The target was the ribonuclease VapC.

Target sequence: MTAAIDTNVLAYAQGVNDPARLSEAEALLRAIGTNAVLPTIVLAELFYVLIRKGRRTHAEARDIVLEWARVIPVLQQRPHWLNAAVELAAAHRLGIWDAAILDAAADAGCELLLSEDMQHGFRWRGVTVVDPFAQPDHPLLERLRAES

Starting binder sequence: MRDEDEYDEYEDEEERERRFKSKARFMKLLLPILAGKVKKFKKNPNYDPDEQRKYRERAEKQIRRIREFLEEFLRERRRRRR

Predicted structure:
């Protein structure tokens, strides 16, 4: 089983947004990181978040983002991804970047996308969106932990 | 010596220490993930042997780099306690 990781999980692991989530995000990533993948757009958004919300310099944000990319496989957007993303975004009222993340996860054959920001339980092309902080005991997340 | 200069120097040192500690914590998170991926990658029979070797060599290099950083972090912490 392979899971795509959304930006907020990484941001929490960097101590950004909510410091109370830092240890929980670290424990999650430690538990499932061997079966995780990162859409390119997630890393681009993380760079922005580290600077704007995390008060990191550009050099620090660069180093953090590149370090994640060295450790966890990065998913590229497939050719013509934009058509699928705008159709998905329009049909389900997703942000365009959320739709692009989900499209990359589906194209890579992920069964899970771990995200707070999309509707929990949303399913599309075999990908189920799970909020790992709201439902840490979700059956798919439990299965991912068992296989890691 | 002006008070503002002393305060600015102390702030810079505090910020540098915070960044050093933050980086160490991040490296401590990444190390077991890398080790786990090397172990998992060796067990996957679908990977091309040359790609498997290249991936393993890259991951082992990153593990060494992270361990070297963490050793330096521990040395710096011991010096500051003296």

All structures and changes in binding described here were predicted by computation, and none was observed experimentally.

## Candidate 1

With L29Y and I33K, the binder was predicted to grip the target far worse than the starting design, which remained the running best. Both positions lay in the binder's first helix, where L29 had nestled among target E26, L29, R30 and W68, and I33 had rested against target G33 and V71. The variant could not be placed reliably on the target. A bulkier ring and a new charge may have been poor fits for this partly nonpolar surface, but their effects could not be separated.

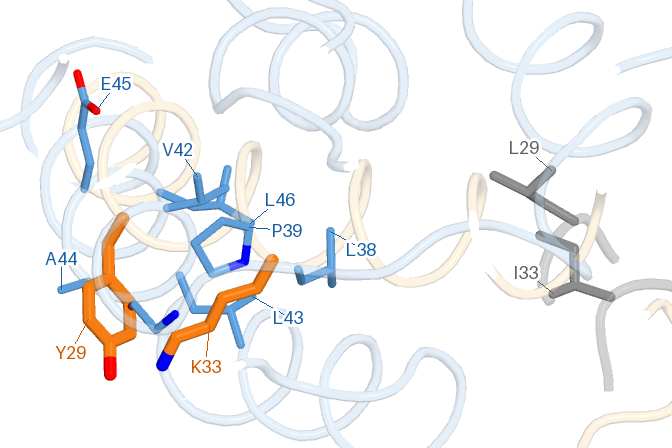
L29Y and I33K laid onto the earlier design's pose, with old side chains in gray, new ones in orange, and target residues including L38, T40 and L43 in blue. The close-ups each come from a single predicted structure, whose polar contacts are dashed; some don't hold up in repeat predictions, and the text doesn't count them.

## Candidate 2

With K40N and I66K installed, the design was modelled as a roughly equivalent binder, and neither substitution was kept. In the first helix, binder K40 had formed a hydrogen bond to target N35, whereas the shorter asparagine only grazed target T34. In the second helix, binder K66 gained a salt bridge to target E67 while binder R65 lost its own, suggesting that one positive partner had simply replaced another.

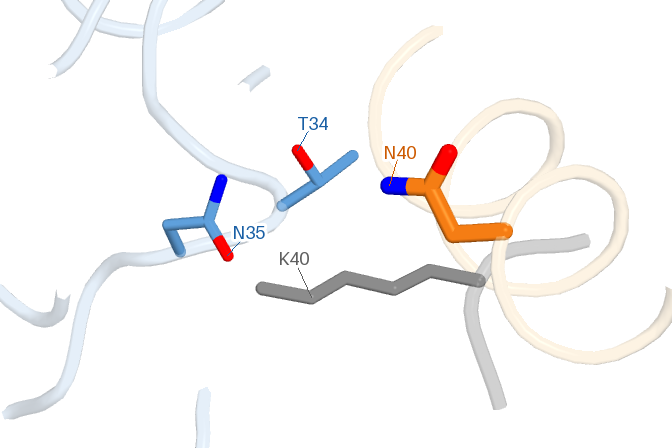
K40N with target T34 and N35.

## Candidate 3

In the variant carrying R25L, F26G, L30F and K40E, the predicted hold on the target was far weaker, and the running best stood. Binder R25 had made a salt bridge to target E26 and a hydrogen bond to target S23. Binder F26 had lain against target I64, E67 and W68, and binder L30 against target E67, W68 and V71. No dependable complex emerged. Leucine cannot supply arginine's polar bonds, and glycine both removes the aromatic ring and tends to loosen a helix, so several causes were plausible.

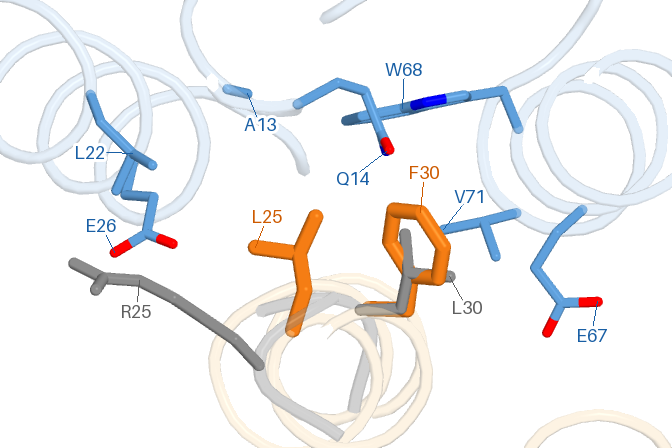
R25L and L30F with target residues including L22, E26, W68 and V71.

## Candidate 4

With K28Y, L30M, P32E and F41H, the binder was expected to grip about as well as the running best, which was retained. Binder E32 added a salt bridge to target R30, and M30 kept the leucine's contacts with target E67, W68 and V71. However, binder L29 lost contact with target W68, and neither binder Y28 nor H41 engaged the target steadily. Small gains and losses along the first helix may have cancelled.

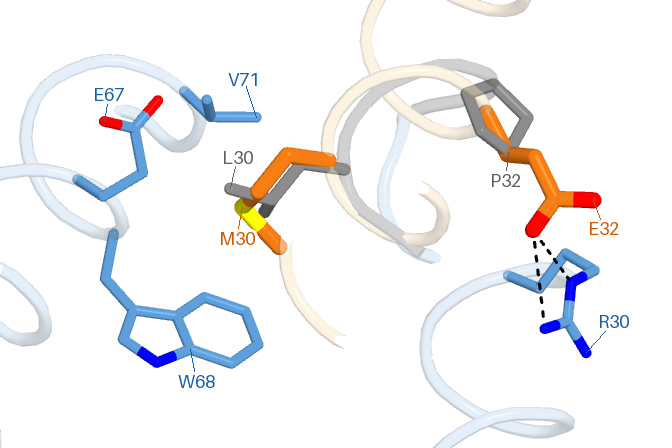
L30M and P32E with target R30, E67, W68 and V71.

## Candidate 5

Installing R19S, L30M, G36A and R65Q gave a far inferior binder in the prediction, and the set was discarded. Binder R19 and R65 had formed salt bridges with target E60 and E67, respectively, which neutral serine and glutamine cannot reproduce. Removing these charges while altering the packing at binder position 30 may have undermined the interface, although the bound arrangement was too uncertain to confirm this.

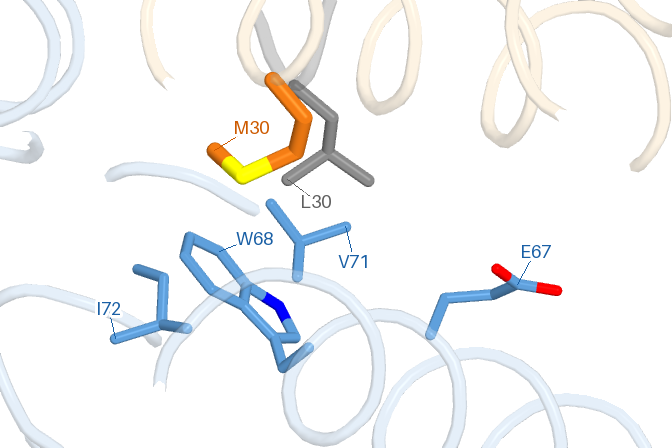
L30M with target E67, W68, V71 and I72.

## Candidate 6

In the L30A and I33P variant, the computed hold was far weaker, leaving the running best unchanged. Both original side chains had touched target V71, and the variant had no trustworthy placement. Alanine would cover less of this nonpolar patch than leucine, while proline, which lacks a backbone amide hydrogen, could distort the first helix next to the existing binder P32.

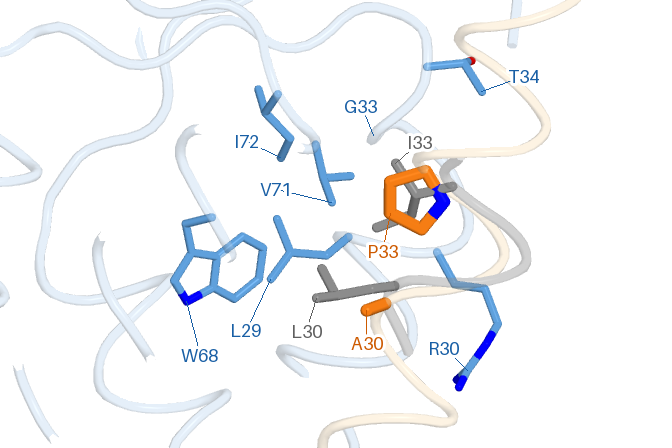
L30A and I33P laid onto the earlier design's pose, with target residues including L29, G33, W68 and V71.

## Candidate 7

With R19E, L29W, L30K and P32W, the binder was predicted to grip far worse, and nothing was carried forward. The geometry of the complex was unresolved, so any explanation rested on the old contacts. Binder E19 would face the like charge of target E60, and binder K30 would bring a charge up to target W68 and V71. The tryptophans might also crowd target R30, which the smaller binder L29 and P32 had both contacted.

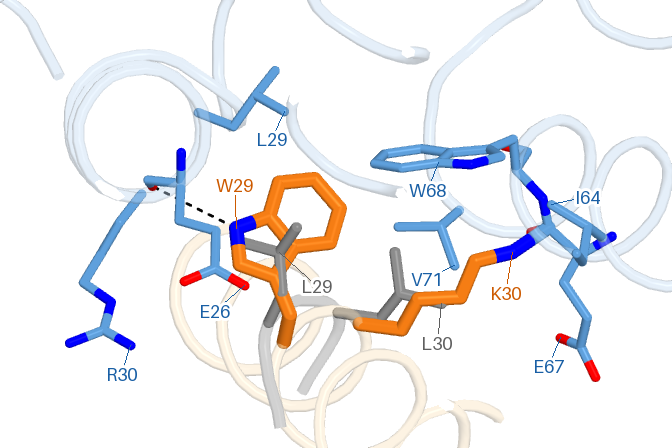
L29W and L30K with target residues including E26, R30, W68 and V71.

## Candidate 8

With F26M and R65Q installed, the design was computed to be an approximately equivalent binder and was not adopted. Binder M26 met target I64, E67 and W68 as phenylalanine had, suggesting that a flexible nonpolar chain could stand in for the ring. Binder Q65 gave up the salt bridge to target E67 but also removed a positive charge near target R70, a possible compensation. Binder P32 and L34 lost their respective contacts with target R30 and V71, without evident net cost.

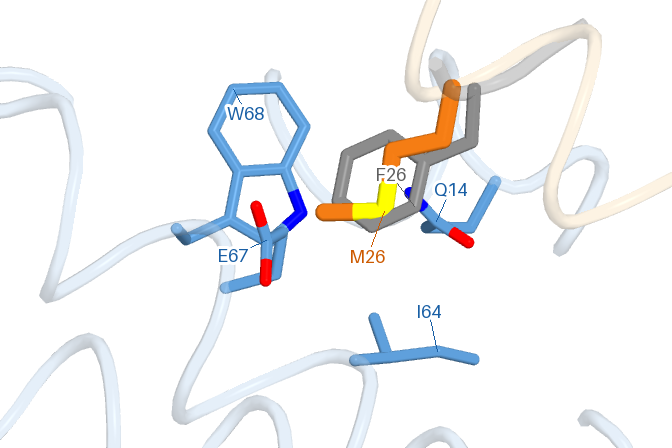
F26M with target Q14, I64, E67 and W68.

## Candidate 9

In the variant combining L30M, Q62S, R65M and F73Y, the modelled hold was far weaker, so the starting design remained the running best. Binder M30 still touched target W68 and V71 but did not reach E67, and binder M65 could not keep the salt bridge to that same glutamate. Binder positions 62 and 73 had little or no contact before or after. Since L30M and a replacement of R65 had been tolerated in separate candidates, releasing target E67 from both helices at once was a plausible cause.

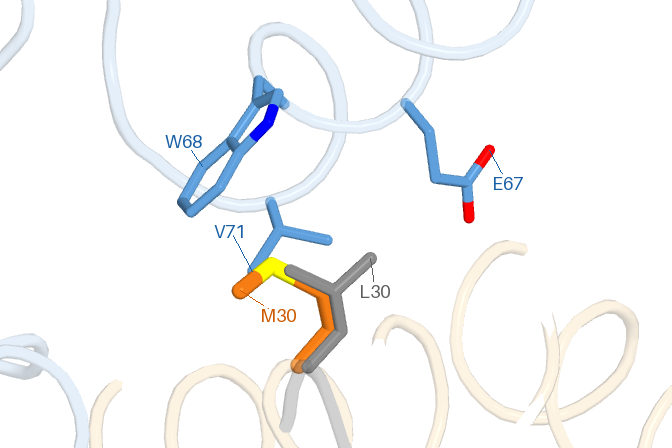
L30M with target E67, W68 and V71.

## Candidate 10

With G36A and Y55L, the binder was predicted to grip the target better, and this candidate became the running best. The contacts did not explain the gain: binder A36 only brushed target T34, as glycine had, and position 55 in the second helix had no lasting contact with the target in either form. Alanine favors a helix more than glycine does and may have steadied the first helix, but neither substitution was tested alone.

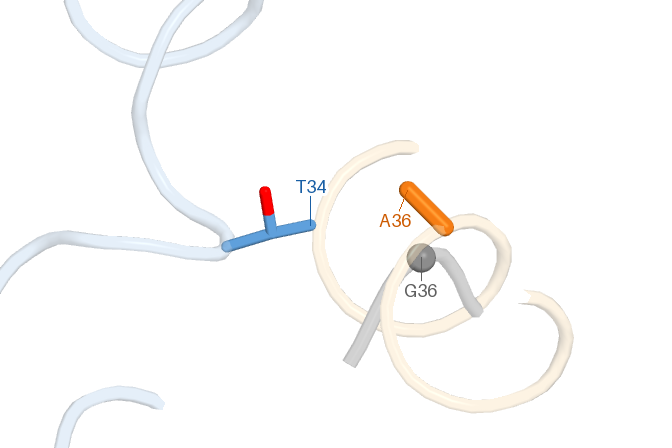
G36A with target T34.

## Candidate 11

With S22R, K39E, Q62N and F73Y installed, the design was modelled as a superior binder, and all four joined G36A and Y55L in the running best. In the first helix, binder S22 had scarcely reached target R56. The longer arginine lay against that residue and formed a salt bridge with target E60, apparently outweighing the repulsion between the neighboring arginines. Binder N62 only skimmed target R70, and binder E39 and Y73 made no steady contact. S22R was thus the likeliest contributor, although it was not isolated.

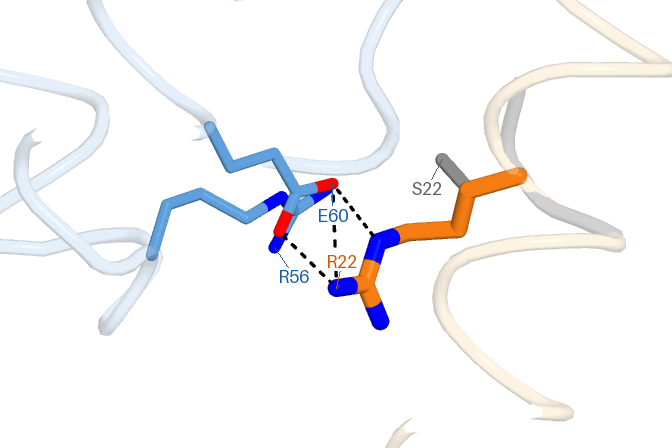
S22R with target R56 and E60.

## Candidate 12

In the K23M and N44S variant, the predicted hold was essentially unchanged, and the substitutions were dropped. Binder M23, in the first helix, made only glancing contact with target D63 and I64, while loop position 44 stayed out of the interface. A new hydrogen bond from binder N62 to the backbone of target R70 brought no discernible benefit.

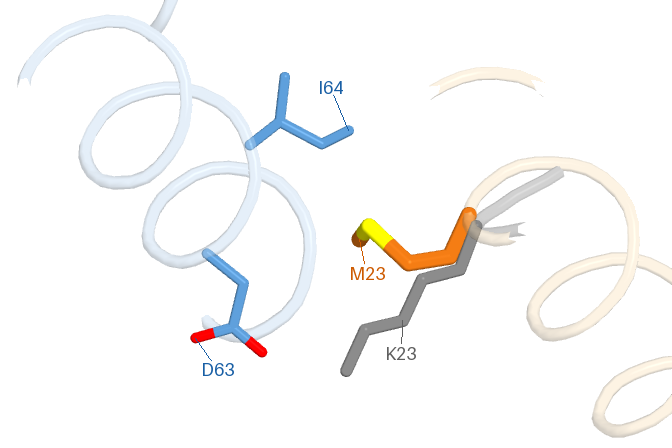
K23M with target D63 and I64.

## Candidate 13

With E9P and R78K, the binder was expected to grip about the same, and the running best was kept. Neither binder position 9, in a loop, nor position 78, in the second helix, engaged the target before or after. Loops generally accommodate proline more readily than helices do, and lysine preserved the arginine's charge, which may explain the neutral result.

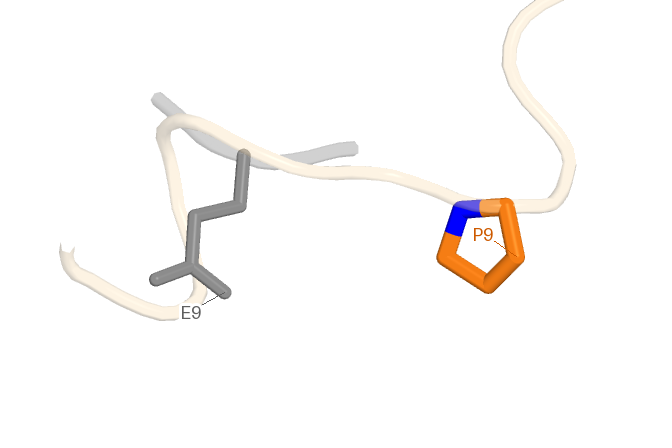
E9P with the old binder laid onto the new pose and no target residue near enough to be drawn.

## Candidate 14

Installing F26L, M27Q, A36E and K40R yielded a predicted inferior binder, which was set aside. Binder L26 retained contact with target I64, E67 and W68, but binder Q27 largely withdrew from target E67, and binder P32 and I33 lost their respective contacts with target R30 and L29. Gains farther along the helix, including hydrogen bonds from binder R40 to target T34 and N35, did not compensate. Exposed polar bonds, which compete with water, may have been worth less than the packing surrendered.

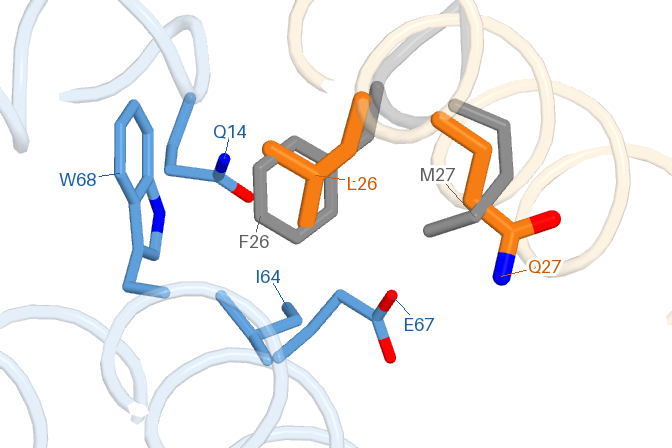
F26L and M27Q with target Q14, I64, E67 and W68.

## Candidate 15

In the variant with D8L, R22K, L30M and R65N, the computed hold was far weaker, and the running best stood. Binder K22 lost the salt bridge to target E60 yet stayed near the positive target R56, and a renewed bridge from binder R19 to target E60 did not rescue the design. As in candidate 9, binder positions 30 and 65 both let go of target E67, a likely part of the loss. Binder L29 also parted from target W68, while loop position 8 remained uninvolved.

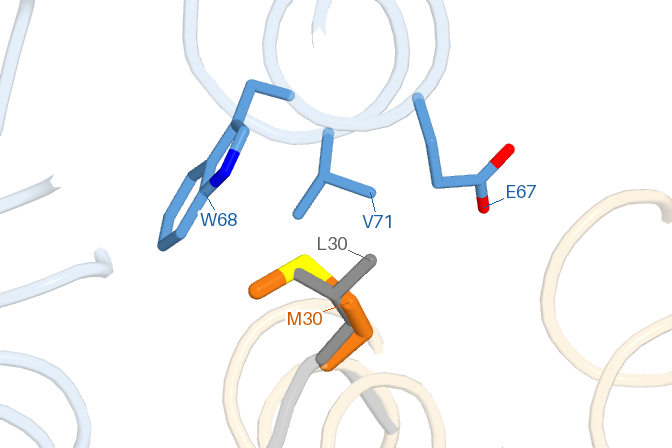
L30M alongside target E67, W68 and V71.

## Candidate 16

With A24L and L34I, the binder was predicted to grip far worse, and neither substitution was retained. The contacts offered no explanation: binder position 24 had no steady target partner, I34 touched target V71 as leucine had, and binder K37 even gained a hydrogen bond to the backbone of that valine. Added bulk at position 24 or the β-branched isoleucine might have disturbed the first helix, but this remained conjecture.

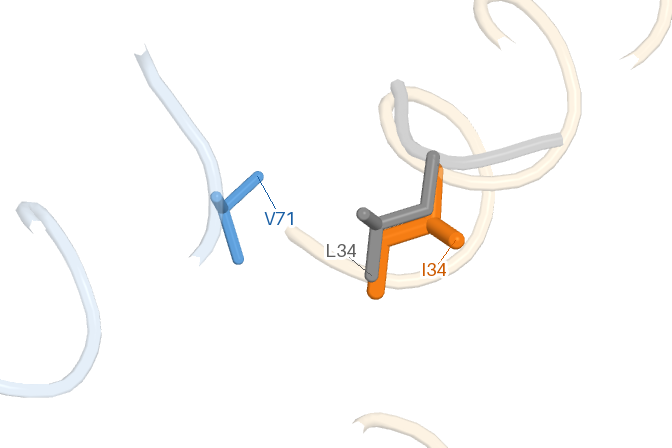
L34I with target V71.

## The resulting design

The best design overall was candidate 11, which carried S22R, G36A, K39E, Y55L, Q62N and F73Y. It was predicted to bind far better than the starting design, and its interface was modelled with confidence.

Final binder sequence: MRDEDEYDEYEDEEERERRFKRKARFMKLLLPILAAKVEKFKKNPNYDPDEQRKLRERAEKNIRRIREFLEEYLRERRRRRR

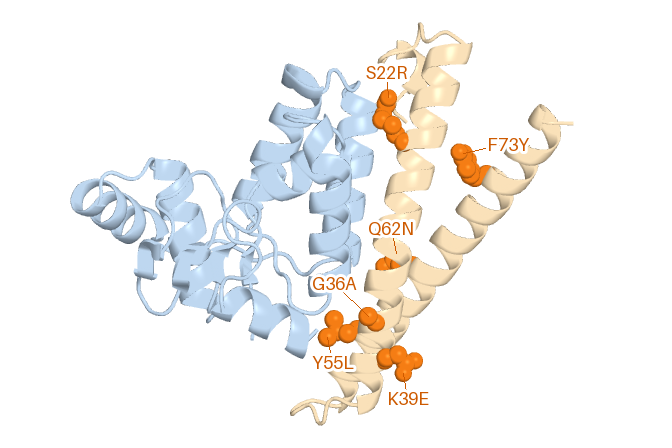
The whole final complex, with the target in pale blue, the binder in pale orange and the side chains that differ from the start as orange spheres.

The predictions favored a binder whose first helix laid nonpolar side chains across the target surface around L29, I64, W68 and V71. Binder F26, M27, L29, L30, I33 and L34 formed this core, with methionine tolerated at position 26 and, in only one combination, at position 30. Around the core, the favored design paired binder R22, R25 and R65 with target E60, E26 and E67, respectively, while binder K40 donated a hydrogen bond to target N35. Alanine at binder position 36 together with leucine at 55 also helped, despite adding no contact.

The predictions disfavored combinations that put glycine, alanine, proline, a charge or a larger aromatic ring into the core, and every combination that paired L30M with the loss of binder R65. Even the mild-looking pair A24L and L34I was costly. Because substitutions always came in groups, these preferences were inferences, but together they pointed to an intact helix with a closely fitted nonpolar face, flanked by arginines able to reach the target's glutamates.